Interviewer: We are looking at a minibinder of 89 residues set against a bacterial TPM domain-containing protein. Here are the two starting sequences.
Target: MDKAGVLNQQTVEEITQINESDLSKVTGHPEIAVITVKTTVDEAIEDYAQEQAQKYHIGRKGWNNGILFVIATKDRKVRMDTGYGVEDVLPDDYINTLISGKTKEELHQNDWNAGVLSIVKQTSQRLQQKSDTLLSPSQQKEKFEDPFSVAL
Starting binder: MKYSPKEYEEFSKQGLKLFILTVEDEKGDVTYTNQTPISEEVSKNPELLNKVFKKALEEIREELREKGYPNPEKFKVFSIGFGKDLIEI

Computed backbone of the complex, before any changes:
Amino acid sequence: MDKAGVLNQQTVEEITQINESDLSKVTGHPEIAVITVKTTVDEAIEDYAQEQAQKYHIGRKGWNNGILFVIATKDRKVRMDTGYGVEDVLPDDYINTLISGKTKEELHQNDWNAGVLSIVKQTSQRLQQKSDTLLSPSQQKEKFEDPFSVAL
Amino acid sequence: MKYSPKEYEEFSKQGLKLFILTVEDEKGDVTYTNQTPISEEVSKNPELLNKVFKKALEEIREELREKGYPNPEKFKVFSIGFGKDLIEI
Repeated sequence: MDKAGVLNQQTVEEITQINESDLSKVTGHPEIAVITVKTTVDEAIEDYAQEQAQKYHIGRKGWNNGILFVIATKDRKVRMDTGYGVEDVLPDDYINTLISGKTKEELHQNDWNAGVLSIVKQTSQRLQQKSDTLLSPSQQKEKFEDPFSVAL
Repeated sequence: MKYSPKEYEEFSKQGLKLFILTVEDEKGDVTYTNQTPISEEVSKNPELLNKVFKKALEEIREELREKGYPNPEKFKVFSIGFGKDLIEI
């Protein structure tokens, strides 16, 4: 989903292979999606990301294991939305580590192919390392009580 | 709840993340999402997070009723997730 036109074919193929091969070995087969856009203009990137997440149904139903990166190349912003099933593996302090050092420098210098691949590869490696801790749909249901009836 | 870009930016400055709840109708034709600002402490506390979940679900049902959907309780939870603070590059 390279709407900014900054990713080459090799980068797209590497991301596809990570999702279909490397992540197929991870519990629940999580999915990493990347959307590049030049700008979200007047729309908040938070709302844009959720509109895209709903459109593309990232991850596996019930697993809450989709991971979405939205990169606004002209706005110079990165947004990460994570499913509940991967939150323990990908907490807030992890994203700060993920986009730091060499990776942040690559993105800052408009080396989008290197920066994006670094983000996806590191996230994939983390998921592979922590596969045993990912929550199944039944484990997630245990944490959220069924909604009570709402008086109408 | 709808937030302006300025409001989202203020949440980020306060170190808040978003709790994201999406529901869908039985056919999967209609989805509706609620984004609720929460602290990291709330996100790690099962009892508090469950209260946020219940409130977010009720807010979605109220909005569905306002939009004219006759049976908002038939919308089922589709996804539960988090949105992280903006990272500038």
Where does the binder sit?

Designer: Its third strand, with the loop after it, runs along the target strand from Arg76 to Thr82, and the two backbones pair. Nearby, the target offers acidic residues (Glu46, Asp47, Glu87, Asp92), the polar Gln50 and Gln54, and greasy patches around Ile95, Ile99, Leu107 and Trp112. Binder helix 3 lies against target Phe144.

Interviewer: How is a mutant judged?

Designer: Structures and outcomes alike are computed, by a model that predicts the complex and rates its interface; nothing here is measured at the bench. Whether any of these designs binds is unknown. Each mutant is compared with the reference, the best design so far, and replaces it only if predicted superior.

Interviewer: Start with Phe53→Met in helix 3 of the binder and Lys84→Ile in strand 3.

Designer: The pair is predicted to be harmless, no more. Met53 keeps the contact with target Phe144 and adds Pro147. Lys84 bridges target Glu87 and Asp92; Ile84 loses both salt bridges but keeps its backbone pairing with Met80 and its packing on Asp92 and Ile95. Perhaps the retained greasy contact offsets the lost charge.

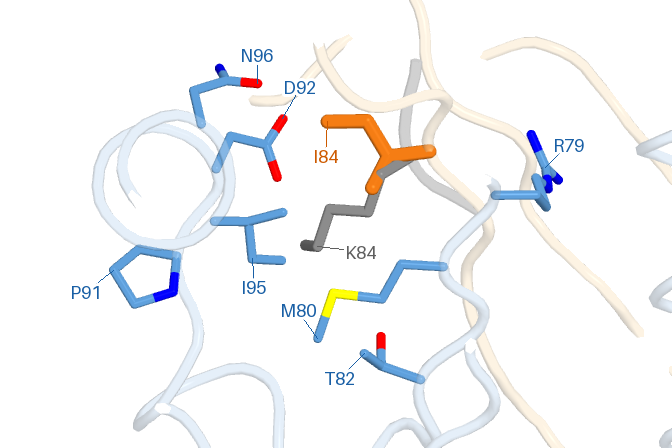
Binder Lys84→Ile, old side chain gray and new one orange, near target residues Arg79, Met80, Thr82, Asp92 and Ile95 in blue. Each close-up shows one of several predicted models, with close polar atoms joined by dashes; only those that persist from model to model count as bonds in the text.

Interviewer: Next, Glu24→Ser in strand 1 and Ile87→Met in the final loop.

Designer: Neutral by the score, so the reference stays. Glu24 only grazes target Lys61, and Ser24 reaches nothing. Ile87 packs on target Ile95 and Ile99 and pairs backbone to backbone with Val78; Met87 gives these up and rests on Lys104. The contacts alone would suggest a loss, and they don't explain why none is predicted.

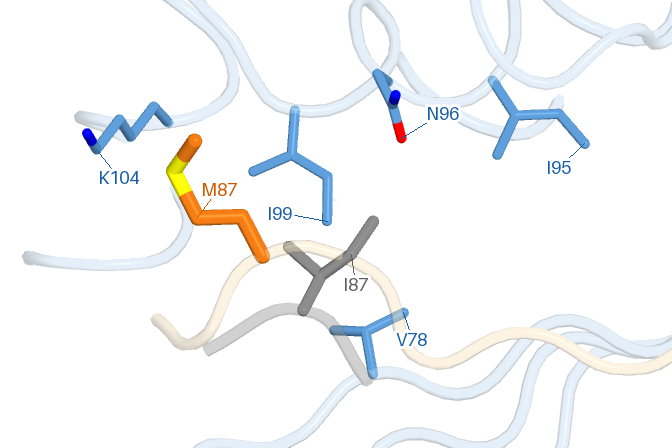
Binder Ile87→Met, near target residues Val78, Ile95, Asn96, Ile99 and Lys104.

Interviewer: Now Gly81→Asn in strand 3 and Glu88→Ala in the final loop.

Designer: This mutant is computed to be neither favorable nor unfavorable. Asn81 gains packing on target Thr82, where Gly81 has only a slight touch. Glu88 lies loosely near target Arg76, Lys77 and Lys104, and Ala88 keeps only a trace of Arg76. Both positions seem to sit at the margin of the interface.

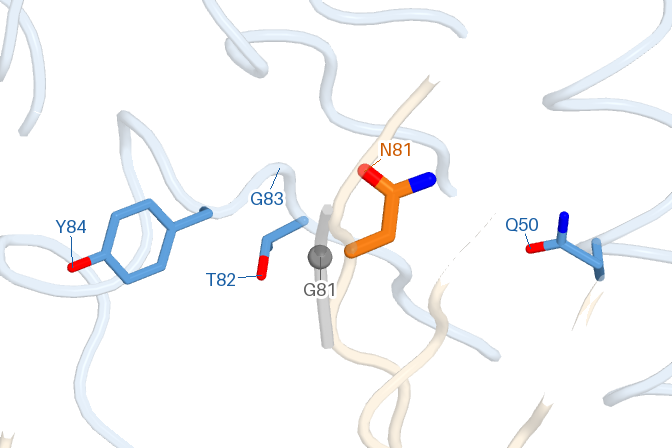
Binder Gly81→Asn, near target residues Gln50, Thr82, Gly83 and Tyr84.

Interviewer: Asn50→Arg in helix 3, with Phe78→Tyr in strand 3?

Designer: Harmless, but no gain. The Asn50 side chain hydrogen-bonds to the backbone of target Glu145; Arg50 does the same with Lys143 and also packs on Phe144. At 78, packing on target His57 becomes a hydrogen bond to it. Each edit swaps one contact for a similar one, which may be why the prediction doesn't move.

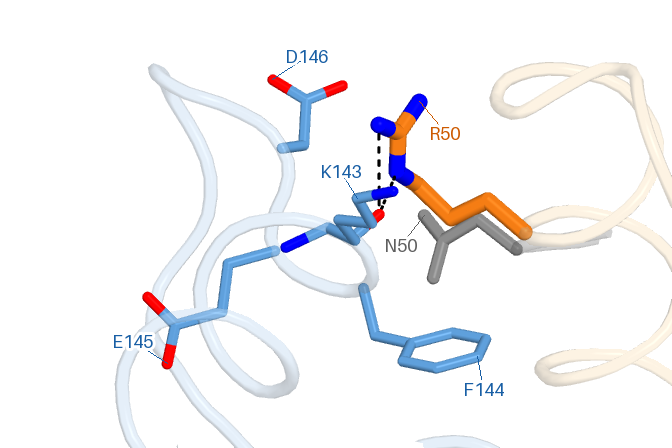
Binder Asn50→Arg, near target residues Lys143, Phe144, Glu145 and Asp146.

Interviewer: Then Tyr8→Phe in helix 1 and Phe82→Tyr in strand 3.

Designer: Inferior by the score. Tyr8 packs on target Ala44, Glu46 and Asp47 and hydrogen-bonds to Asp47. Phe8 has no hydroxyl, so that bond goes, and it packs on Glu46 and Arg79 instead. Tyr82 keeps every contact of Phe82. The lost polar contact at Asp47 is a plausible cause, but the two edits are not separated here.

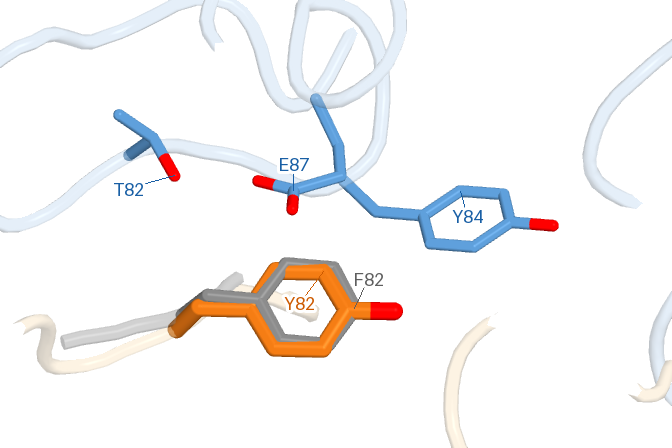
Binder Phe82→Tyr, near target residues Thr82, Tyr84 and Glu87.

Interviewer: Thr22→Ala in strand 1, together with Glu88→Asn in the final loop?

Designer: No real change is predicted. Thr22 packs on target Gln54, and Ala22 is too short to hold that contact. Asn88 still lies lightly against target Arg76 and Lys77, much as Glu88 does. The model seems to treat both contacts as minor.

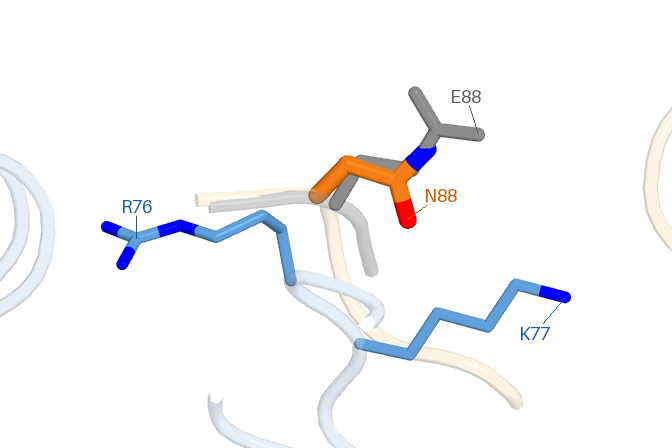
Binder Glu88→Asn, near target residues Arg76 and Lys77.

Interviewer: Tyr3→Gln near the start of the binder, and Phe82→Leu in strand 3.

Designer: Strongly harmful, by prediction. Residue 3 barely meets target Asp47 with either side chain. Leu82 keeps the backbone pairing with target Thr82 and the packing on Glu87, but loses Tyr84. A likely reason is that leucine lacks the flat aromatic ring that Phe82 lays against Tyr84, though Tyr3→Gln can't be excluded.

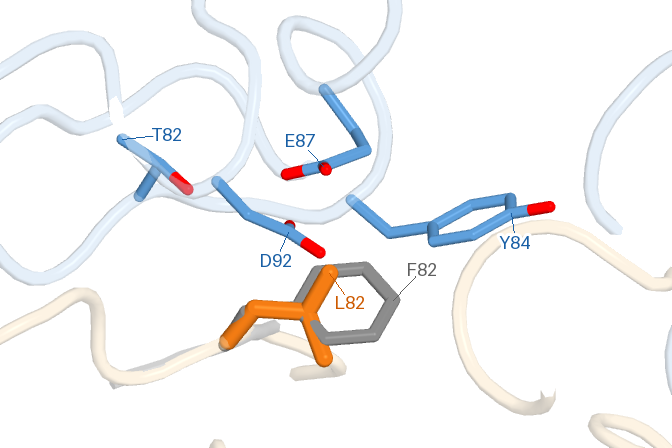
Binder Phe82→Leu, near target residues Thr82, Tyr84, Glu87 and Asp92.

Interviewer: Leu18→Ile in strand 1 and the binder's own Gly83→Pro in strand 3?

Designer: Far inferior by the score. Leu18 packs on target Glu46, and Ile18 loses that contact. Pro83 actually gains packing on target Arg79. Even so, proline is rigid and has no backbone N–H, so it may disturb the strand that lies along the target. The two edits come together, so the blame can't be divided.

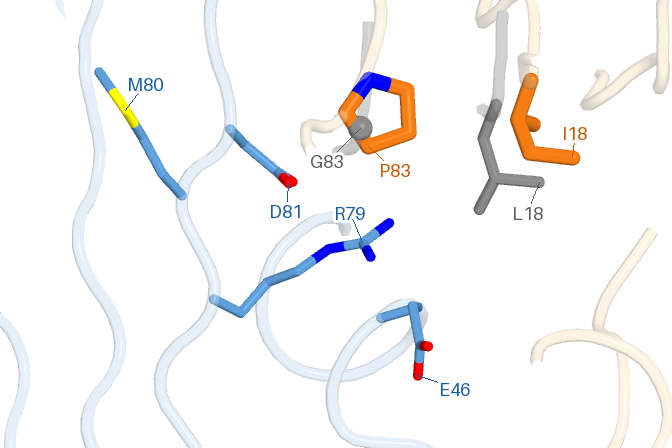
Binder Leu18→Ile and Gly83→Pro, near target residues Glu46, Arg79, Met80 and Asp81.

Interviewer: Leu57→Met in helix 3, and Leu86→Tyr in the final loop.

Designer: The mutant ranks level with the reference. Met57 adds a faint touch on target Asp146, where Leu57 has none. Tyr86 packs on the same three target residues as Leu86: Ile45, Lys77 and Arg79. That spot appears to accept either a greasy or an aromatic side chain.

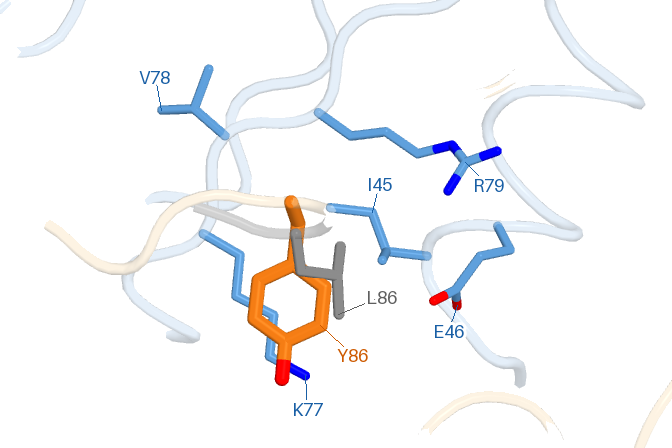
Binder Leu86→Tyr, near target residues Ile45, Glu46, Lys77, Val78 and Arg79.

Interviewer: Glu24→Asp in strand 1 and Gln35→Asp in strand 2?

Designer: Computed to be very unfavorable. The side chain of Gln35 hydrogen-bonds to target Asp47 and to the backbone of Glu46. Asp35 loses both bonds and puts a negative charge beside Asp47, so repulsion is the likely problem. Residue 24 stays acidic and has only slight contact either way, moving from target Lys61 to His57.

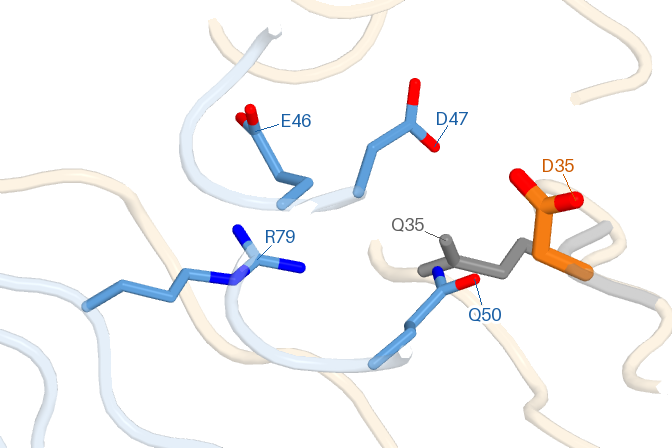
Binder Gln35→Asp, near target residues Glu46, Asp47, Gln50 and Arg79.

Interviewer: Phe82→Tyr again, this time with Leu57→Asn in helix 3.

Designer: Harmless in this company. Tyr82 again keeps the pairing with target Thr82 and the packing on Tyr84 and Glu87. Asn57 gains a hydrogen bond to target Asp146 and packing on Phe148. So Tyr82 need not be costly, which shifts suspicion in the earlier pair toward Tyr8→Phe, unless Asn57 is covering a small loss.

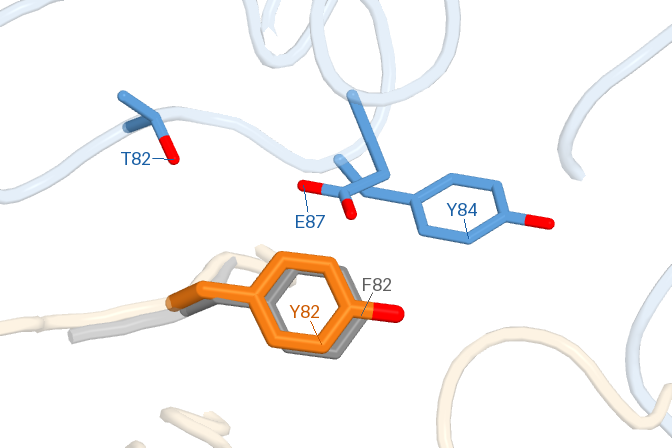
Binder Phe82→Tyr, paired here with Leu57→Asn, near target residues Thr82, Tyr84 and Glu87.

Interviewer: Thr31→Val in strand 2 and Glu88→Arg in the final loop?

Designer: Neither better nor worse, as predicted. Val31 can't make Thr31's hydrogen bond to target Gln54 but packs on it instead. Arg88 packs on target Lys77 while setting two positive charges close together. With Ala, Asn and Arg all neutral at 88, the model seems to ask little of that position.

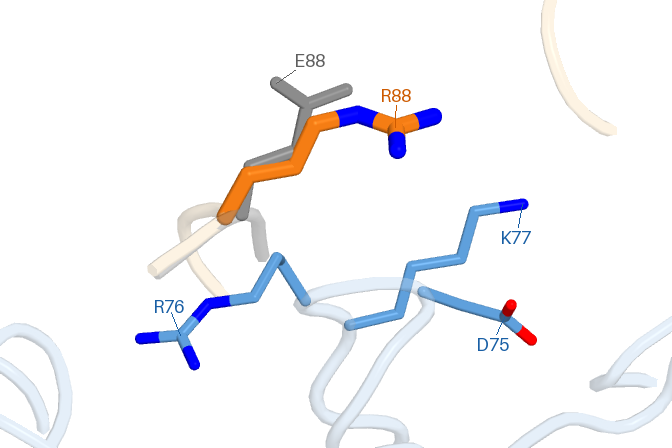
Binder Glu88→Arg, near target residues Asp75, Arg76 and Lys77.

Interviewer: Arg65→Met in helix 3, with Phe82→Asp in strand 3.

Designer: Severely harmful, according to the prediction. Arg65 doesn't touch the target in the reference. For this mutant the model can't place the binder dependably, so there are no new contacts to read. One inference is that Asp82 swaps a greasy ring for a negative charge near target Glu87, which should repel it.

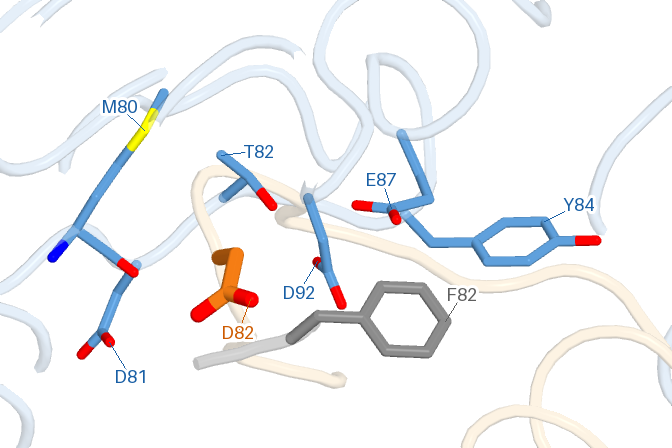
Binder Phe82→Asp, laid onto the earlier design's pose, near target residues Met80, Thr82, Tyr84, Glu87 and Asp92.

Interviewer: Leu86→Tyr returns, now with Asp29→Glu in a loop.

Designer: Again the score barely moves. Residue 29 keeps its charge and stays clear of the target. Tyr86 packs on target Ile45, Lys77 and Arg79, just as Leu86 does. Two different partners give the same neutral result, which supports the idea that residue 86 is free to be either.

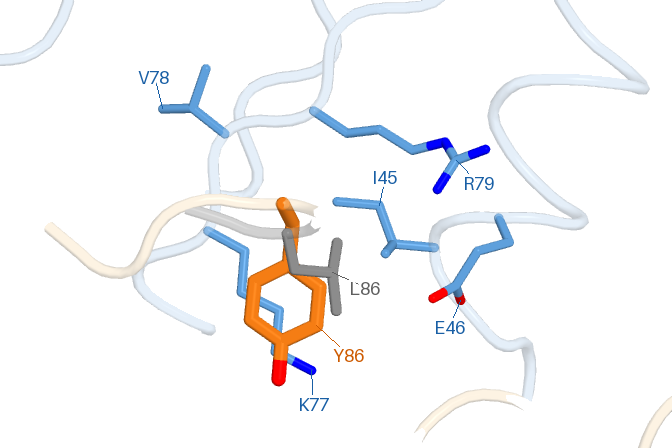
Binder Leu86→Tyr, paired here with Asp29→Glu, near target residues Ile45, Glu46, Lys77, Val78 and Arg79.

Interviewer: Glu40→Lys in helix 2 and Phe78→Glu in strand 3?

Designer: Superior by the score, so Lys40 and Glu78 are carried forward in a new reference. Glu40 sits near target Asp92, negative beside negative; Lys40 packs on Asp92 with the opposite charge. That relief is the likeliest reason. Phe78 gives up its packing on target His57, and Glu78 only skims Gln54 and Asn64. The share of each edit is unknown.

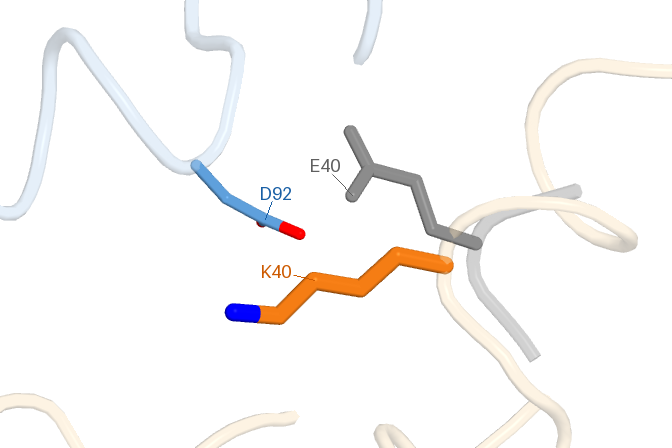
Binder Glu40→Lys, near target residue Asp92.

Interviewer: On that reference, Lys84→His in strand 3 and Asp85→Pro in the loop that follows.

Designer: Computed to be favorable, and His84 and Pro85 join the reference. Lys84 at this stage packs on target Asp92 and pairs with Met80 through its backbone. His84 keeps the pairing, packs on Met80 and Thr82, and hydrogen-bonds to Thr82 and Glu87. A polar aromatic ring can plausibly do both jobs. Residue 85 has only slight contact before and after, but its part isn't isolated.

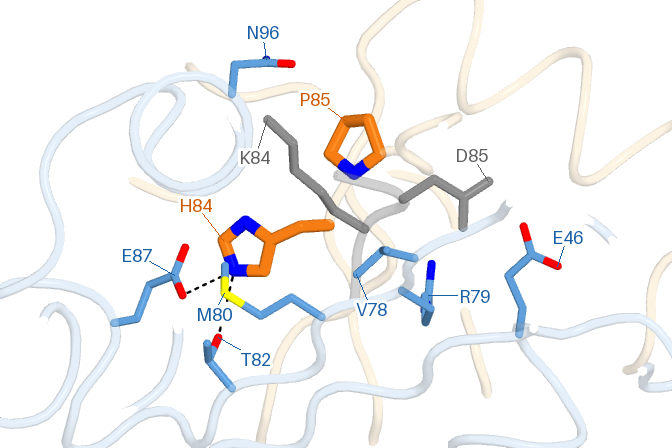
Binder Lys84→His and Asp85→Pro, near target residues Glu46, Val78, Arg79, Met80, Thr82 and Glu87.

Interviewer: Gly81→Phe and Phe82→Ser, neighbors in strand 3?

Designer: Harmless overall, and the reference holds. Phe81 packs on target Gln50, Asp81, Thr82 and Gly83, where Gly81 touches little. Ser82 keeps the backbone pairing and hydrogen-bonds to target Glu87, but loses the packing on Tyr84. The new ring at 81 may make up for the one removed at 82.

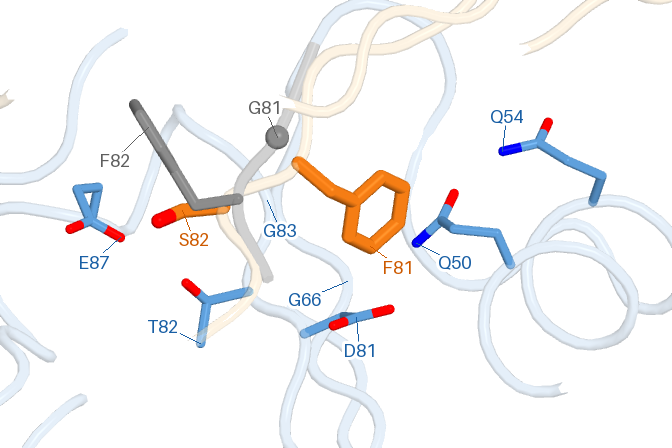
Binder Gly81→Phe and Phe82→Ser, near target residues Gln50, Asp81, Thr82, Gly83 and Glu87.

Interviewer: And Phe53→Arg in helix 3 with Pro85→Phe in the loop?

Designer: Predicted to be harmful. Phe53 packs on target Phe144 and Glu145, while Arg53 keeps only Phe144. Phe85 gains packing on target Glu46. Trading a greasy ring for a charged chain against Phe144 may be the cost, but the edit at 85 could contribute.

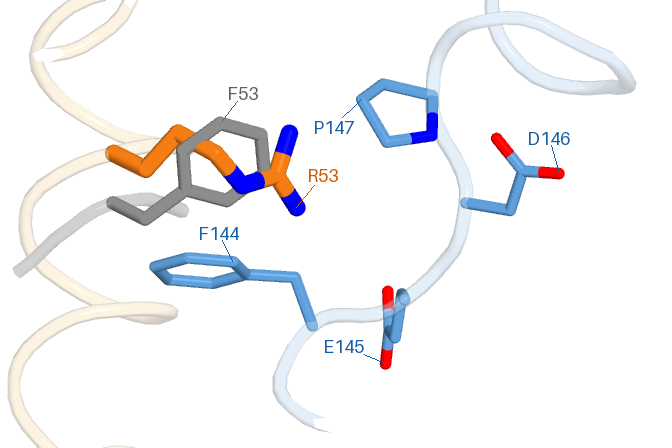
Binder Phe53→Arg, near target residues Phe144, Glu145, Asp146 and Pro147.

Interviewer: Which design stands at the end?

Designer: The one carrying Glu40→Lys, Phe78→Glu, Lys84→His and Asp85→Pro, computed to be far superior to the start.
Final binder: MKYSPKEYEEFSKQGLKLFILTVEDEKGDVTYTNQTPISKEVSKNPELLNKVFKKALEEIREELREKGYPNPEKFKVESIGFGHPLIEI

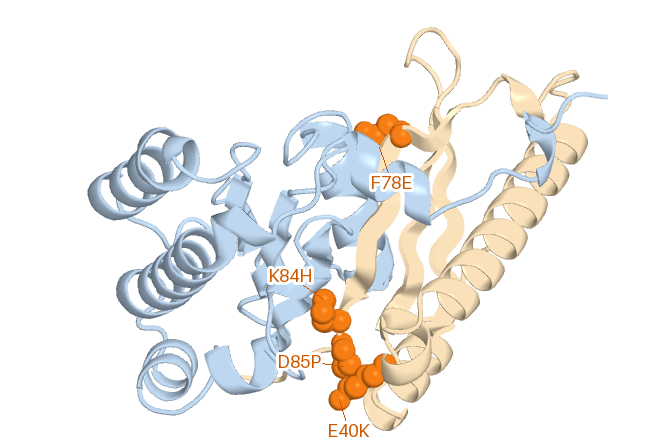
The whole final complex, target pale blue and binder pale orange, with the side chains that differ from the start as orange spheres.

Interviewer: So what does this target want from a binder?

Designer: The predictions favor a strand that pairs with target residues Arg76 to Thr82 and carries well-chosen side chains. At 82 an aromatic is the safest choice: Phe or Tyr reaches target Tyr84 and Glu87, while the mutants with Leu or Asp fare badly. Ser passes only beside Phe81. At 84, His looks best, though it arrives with Pro85, and Ile is tolerated in place of Lys.

Interviewer: And around the acidic residues?

Designer: Positive or neutral polar groups. Lys40 faces target Asp92 and Asp93, and Lys17 and Lys44 form salt bridges with Glu87 and Asp92. Near target Asp47, Gln35 and Tyr8 offer hydrogen bonds without a negative charge. Against Phe144, greasy side chains at 49 and 53 suit the surface; Met53 is tolerated, while Arg53 appears in a weaker mutant. Leu or Tyr works at 86.

Interviewer: What should a designer avoid?

Designer: Acids facing target Asp47, Glu87 or Asp92, and, more tentatively, proline at binder position 83 within the pairing strand. Position 88 tolerates everything tried, so it promises little. Since the edits come in pairs, most of these lessons are leanings rather than proofs, and all of them remain predictions.